Scientist: The target is a co-chaperone DjlA N-terminal domain-containing protein from Aeromonadales.

Target sequence: MIKRLKQWLSGPKHEPPLPMQEEVAVAALLSEVMLADGVASNRERQQLESLLARLFGQTSAEVHDWLEQGRARQEEAVSLFEFTTHLKALPVPQREAILLALWQMALADGELDPQEEAIVRQVADLLYIPHSRYIRLKHQAEKPSGG

Starting binder: SPSSAKLTKRTAAKILRPFLRFLLEWREQRREQYRREGEYTEENVRRASRFIFKMALGIVAALAEIRASQ

Computed backbone of the complex, before any changes:
């Protein structure tokens, strides 16, 4: 008991391996989401891996390895305060871009049920997006503006 | 945290981790609701899992685009 506490206070080189980094923790959670009930196709898994590689500045092979390793990891409780704190720091256009992307993906398979729509609404509230902008972004996602 | 000018890799991870946990928690609450309502079917369970996968893909795509464009 005392021995483990003193090791932590003395610094990392006297400790067992450090706790999982945020990137590895994200990979563990994404692995759980991606593999649940067989809902993601191989193409969609590869797309997610490519996006993660871009987001974190890693190779697709490194991301693939992290996702595979993360499948066996145990997750601890996390705070929504961290989510809202970092989201609020983003400029309004970026917060709206996040919500638009969520709407586009939510509607990709067709109509939402009320519980699914409620989660998109909850995210909009956490992003401090006014109702009128939320409705506009929903309509934008419902209408393909193709390119 | 005083700076809000750029979305860093570290901040992106700090956004993703609690969001993904929130999605997984929502899925479990949804599955429990299906049990209570007598709607616990393979189709509904898959629908909940499919929905949170789409949400995760959406936020990862948005964050990747934000970082690429800044």

Colleague: All structures and binding outcomes here are computed predictions, not laboratory measurements.

Scientist: The first candidate mutates the binder with T11→S and F22→L. T11 grazes target H86, and F22 rests on target I119 and Q122. What happens?

Colleague: Computed binding goes up, making this the incumbent. S11 settles against H86, while L22 only skims its target neighbors. Smaller side chains may let the first helix seat better, though neither mutation is tested alone.

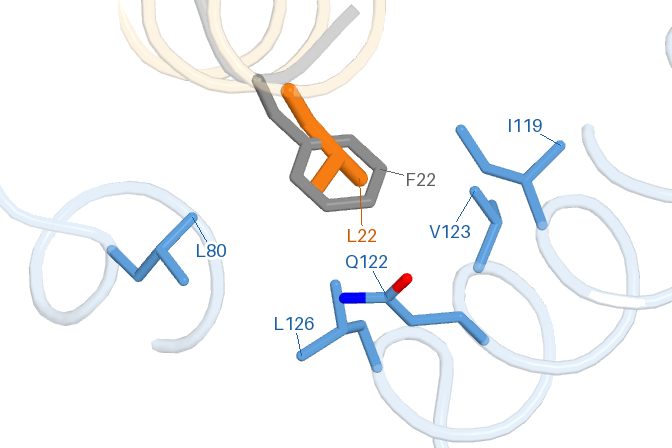
F22→L near target I119, Q122, V123 and L126, with the old side chain gray, the new one orange and target residues blue. Each close-up shows one of several predicted models, with close polar atoms joined by dashes; the text follows the consensus of the predictions, so the two can differ.

Scientist: What about A64→K and R67→H in the second helix? A64 touches target R54 and L55, while R67 forms a salt bridge with target E15 and a hydrogen bond to L55's backbone.

Colleague: The pair is predicted to be tolerated, and the incumbent stays. H67 loses both polar links, and K64 sits near the like-charged R54. Both still touch L55, which may matter more here.

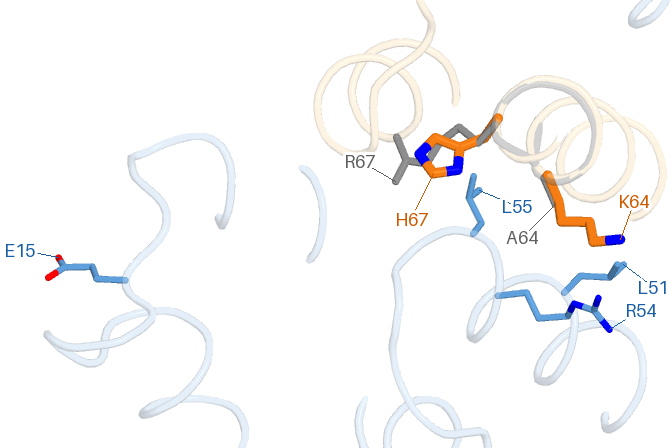
A64→K and R67→H beside target E15, R54 and L55.

Scientist: Next come S11→R and K14→A. Both original residues touch target H86, and K14 also pairs with target E22 and E82.

Colleague: Computed binding hardly moves, so neither is kept. R11 only brushes the target, and A14 retains H86 without the salt bridges. Those may be dispensable, or offset by new contacts from binder K9 and I15.

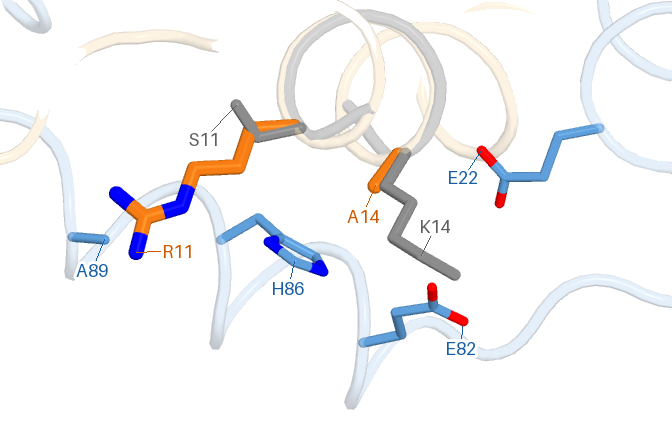
K14→A and S11→R with target E22, E82, H86 and A89.

Scientist: And F19→Y with R67→Y? F19 sits among target F83, L102 and V123, and R67 links to target E15 and L55.

Colleague: The predicted effect is neutral, leaving the incumbent in place. Y19 keeps the same partners, suggesting room for a hydroxyl. Y67 gives up arginine's polar bonds but still leans on L55.

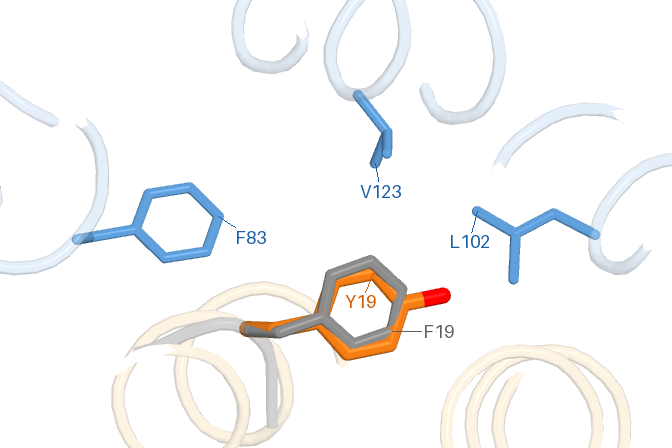
F19→Y among target F83, L102 and V123.

Scientist: How does P18→G fare alone? The proline lies within the first helix, against target F83.

Colleague: It is expected to help, and it joins the incumbent. G18 makes only light contact with target V78 and F83, while binder S11 gains a hydrogen bond to target H86. Proline cannot donate a helical backbone hydrogen bond, so removing it may relieve strain.

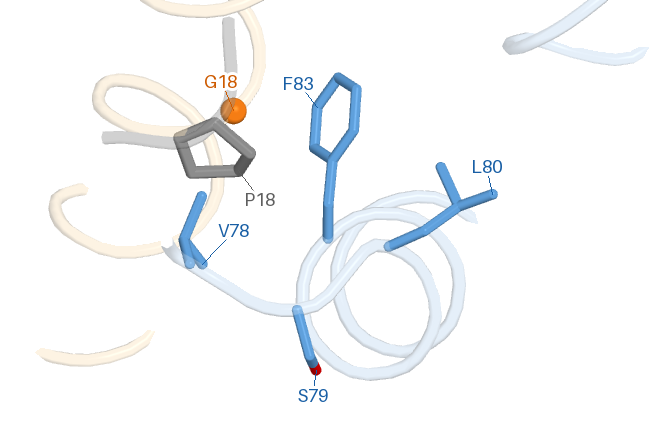
P18→G near target V78 and F83.

Scientist: Then A12→Q and I15→K? A12 lightly meets target L55 and F56, and I15 nestles against target H86, L87 and L90.

Colleague: This candidate is predicted to bind far more weakly and is dropped. Q12 makes fuller contact with its neighbors, but K15 loses L90. Placing a charge among leucines is the likelier cost, although the two effects aren't separated.

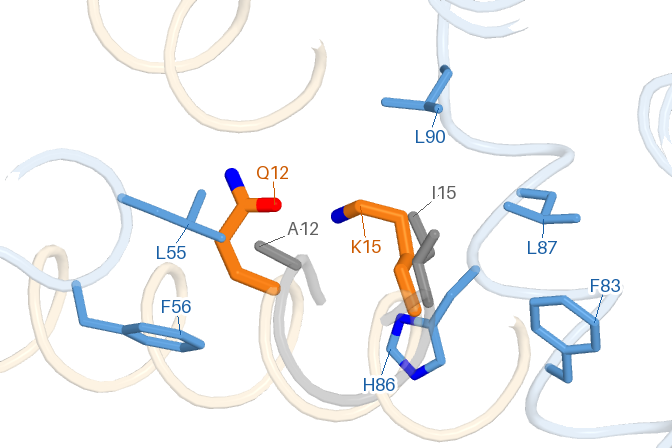
I15→K and A12→Q with target L55, F56, H86, L87 and L90.

Scientist: Consider K9→F with M55→R. K9 hydrogen-bonds to target E15 and F56, while M55, in the second helix, contacts target L102, M105 and A106.

Colleague: Computed binding goes down sharply, so the incumbent stands. F9 still touches F56 but loses the hydrogen bonds. R55 gains a salt bridge to target D109 and loses M105. That bridge may not repay putting arginine on a nonpolar patch, though either mutation could be responsible.

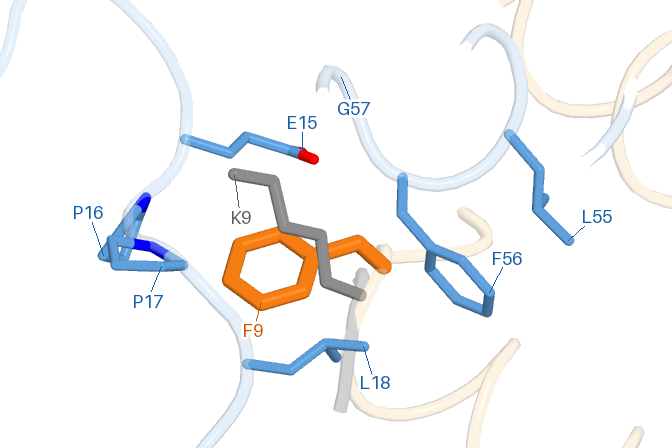
K9→F near target E15, L18 and F56.

Scientist: What of T8→K and R50→P? Loop residue T8 grazes target E15. R50 bonds to the backbone of target V39 and pairs with target E44.

Colleague: The predicted effect is strongly negative, and both are discarded. K8 finds no stable partner, and P50 touches V39 with neither polar link. Proline probably also distorts the second helix.

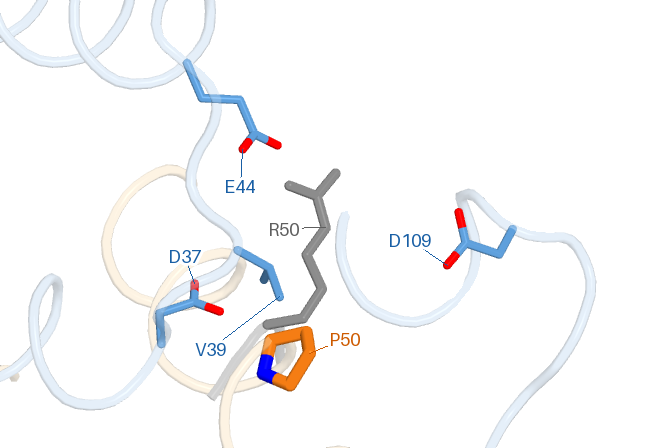
R50→P beside target V39 and E44.

Scientist: L23→V changes a first-helix residue that just reaches target I119. Does it matter?

Colleague: It is expected to hurt, so leucine stays. V23 has no lasting target contact, and binder F19 trades target L87 and I98 for L102. Valine's branching near the backbone suits helices less well, which might disturb the surrounding fit.

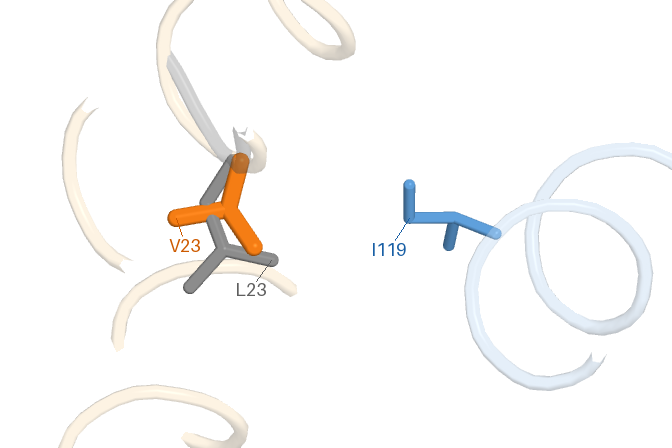
L23→V near target I119.

Scientist: And I66→R, near the end of the second helix, where isoleucine meets target Q94 and I98?

Colleague: Predicted binding is about level, and the incumbent is unchanged. R66 keeps Q94 but loses I98, suggesting that this peripheral hydrophobic contact isn't essential.

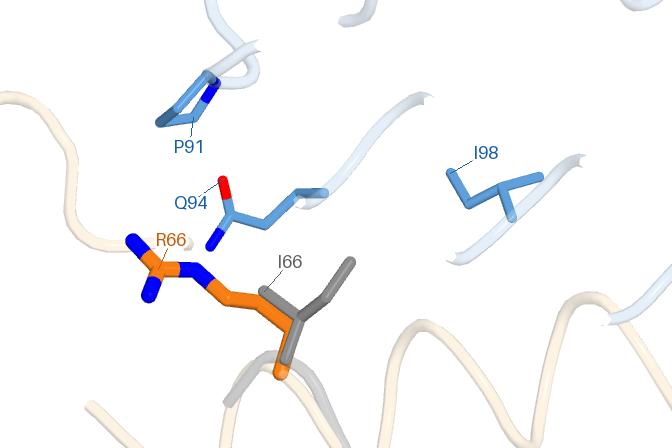
I66→R with target P91, Q94 and I98.

Scientist: Another candidate combines I52→K with I66→M. I52 lies against target V33, and I66 against target Q94 and I98.

Colleague: Together they are predicted to be tolerated, but aren't carried forward. M66 keeps both partners. K52 still touches V33, bonds to its backbone and pairs with target D37, so its charge seems to be accommodated.

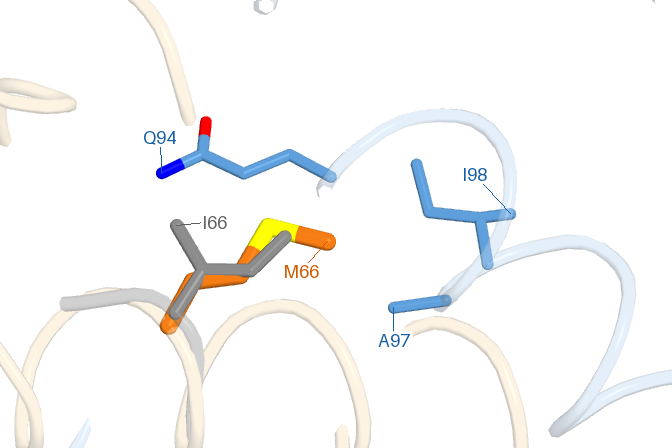
I66→M beside target Q94, A97 and I98.

Scientist: What does P2→S do? That proline is in the opening loop, with no consistent target contact.

Colleague: Computed binding is essentially unchanged, and proline remains. Serine finds no partner either, as seems reasonable away from the interface.

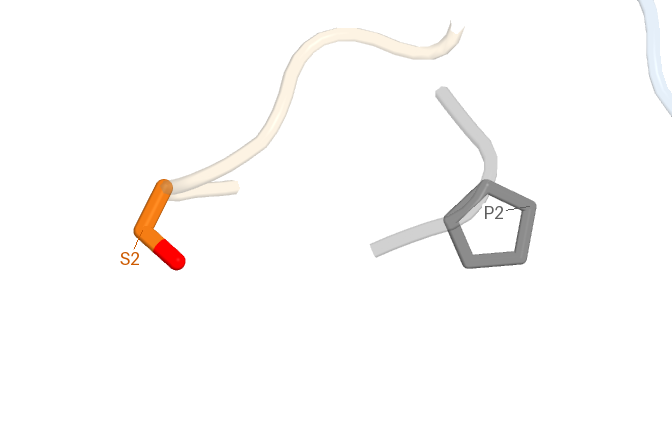
P2→S, with the old binder overlaid on the new pose and no target residue close enough to draw.

Scientist: Now take F51→K and L57→M. F51 contacts target A106, L112, E116 and I119, while L57 meets target Q47, L48 and M105.

Colleague: The combination is predicted to be damaging and is set aside. K51 pairs with target D113 and keeps E116, but loses the ring's three nonpolar partners. M57 loses M105. Reduced hydrophobic contact plausibly outweighs the new salt bridge.

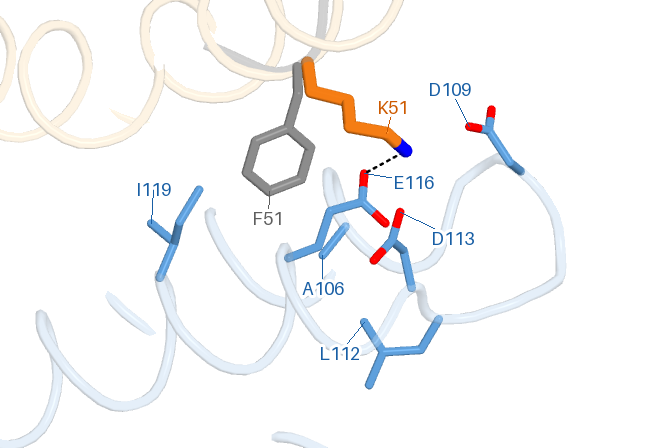
F51→K among target A106, L112, D113, E116 and I119.

Scientist: How about R10→A with L57→Y? R10 skims target E15, L18 and P19, and L57 again starts against target Q47, L48 and M105.

Colleague: This candidate is predicted to bind more tightly and becomes the incumbent. Y57 keeps those three neighbors, adds target L51 and hydrogen-bonds to Q47. A10 only brushes target L18 and E22. The ring probably covers this surface more fully, though alanine's liking for helices could contribute.

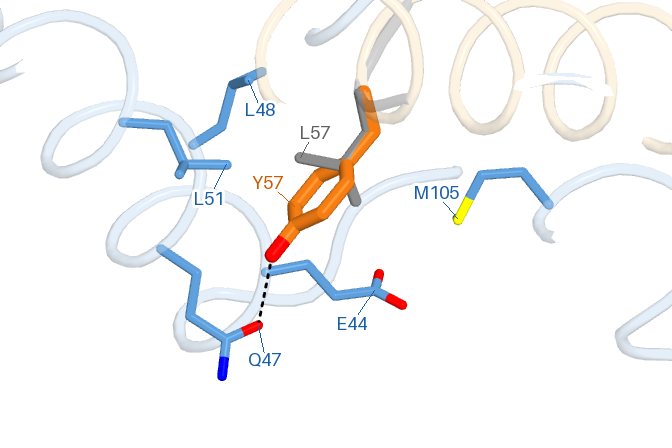
L57→Y with target Q47, L48, L51 and M105.

Scientist: Next are I59→L and R67→A. I59 touches target L102, and R67 holds target E15 and L55.

Colleague: Computed binding goes down, so neither is adopted. L59 switches to target I98, and A67 scarcely reaches L55. Histidine and tyrosine kept that contact in tolerated candidates, so losing it may matter more than losing the salt bridge. The shift at position 59 could also be to blame.

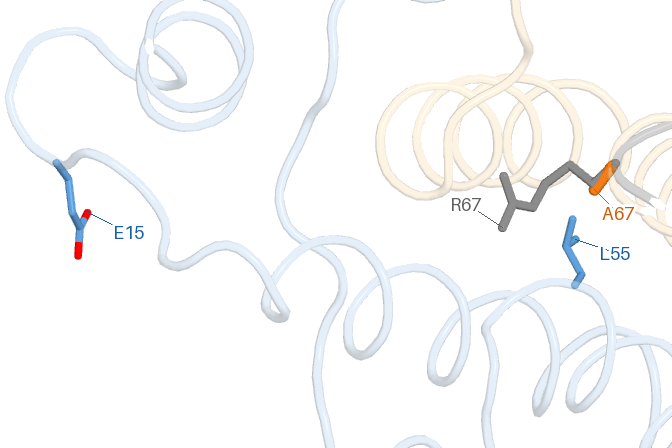
R67→A near target E15 and L55.

Scientist: And R30→N with V60→K? R30 pairs with target D113 and touches Q115. V60 sits among target L48, L51 and L52.

Colleague: They are expected to hurt badly, and the incumbent holds. The binder shifts on the target, leaving N30 without a stable partner and K60 just grazing target E22. The leucine cluster probably rejects a buried charge, and the lost salt bridge may add to the cost.

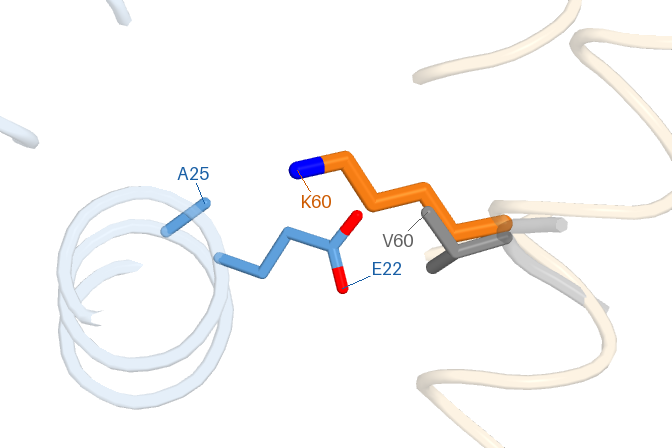
V60→K near target E22 and A25, with the old binder overlaid on the new pose.

Scientist: What follows from K14→I and F53→Y? K14 contacts target E22, E82 and H86, and F53 lies against target M34, V39, A40 and E44.

Colleague: There is little predicted change, so the incumbent stays. I14 touches E82 and H86 without salt bridges, again suggesting those are optional. Y53 keeps the nonpolar contacts and hydrogen-bonds to E44's backbone.

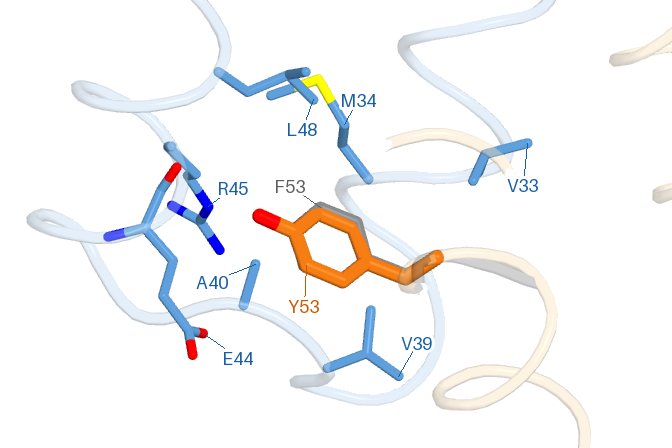
F53→Y in the double mutant, beside target M34, V39, A40 and E44.

Scientist: And F53→Y alone, starting from those same contacts?

Colleague: Its predicted effect is neutral too, and it isn't kept. The bond to target E44 appears again, but binder Y57 and E65 lose polar links to target Q47 and R54, respectively. Gains and losses may cancel.

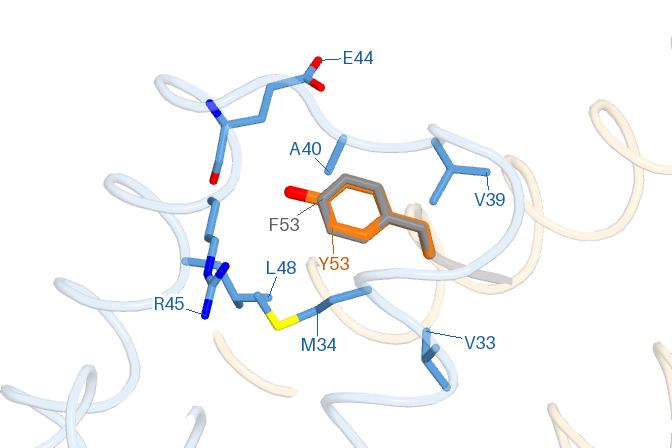
F53→Y alone, with target M34, V39, A40 and E44.

Scientist: Which design comes out best overall?

Colleague: The incumbent carrying R10→A, T11→S, P18→G, F22→L and L57→Y, which is predicted to bind far more tightly than the start.

Its sequence: SPSSAKLTKASAAKILRGFLRLLLEWREQRREQYRREGEYTEENVRRASRFIFKMAYGIVAALAEIRASQ

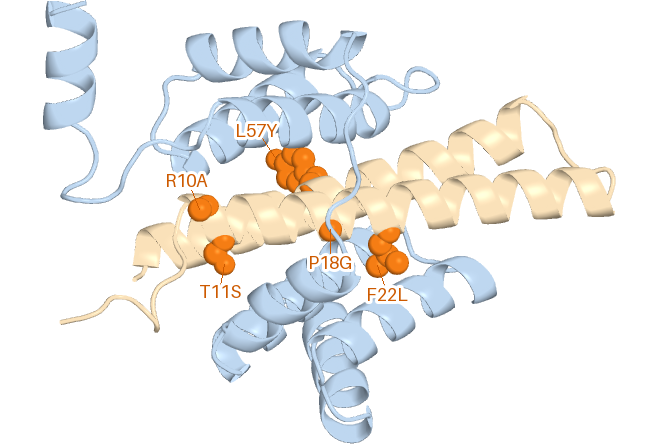
The final complex, with the target pale blue, the binder pale orange and side chains that differ from the start as orange spheres.

Scientist: So what does this target want from a binder?

Colleague: The predictions favor two helices presenting nonpolar side chains to the target's hydrophobic patches. On the first, binder I15 meets target L87 and L90, and position 19 accepts either phenylalanine or tyrosine. Glycine is preferred to proline at 18, and leucine to valine at 23. Serine at 11 and leucine at 22 are favored as a pair.

On the second helix, the predictions favor aromatic rings at binder positions 51, 53 and 57, with nonpolar M55 and V60. Around that core, binder R30 and R50 pair with target acids, and position 67 seems to need enough bulk to reach target L55. Binder positions 2, 14, 52 and 66 look more permissive.

They argue against proline within the helices and against positive charges at binder positions 15, 51, 55 and 60, even where a salt bridge forms. Each of those charges comes with a second mutation, so that warning rests on the repeated pattern.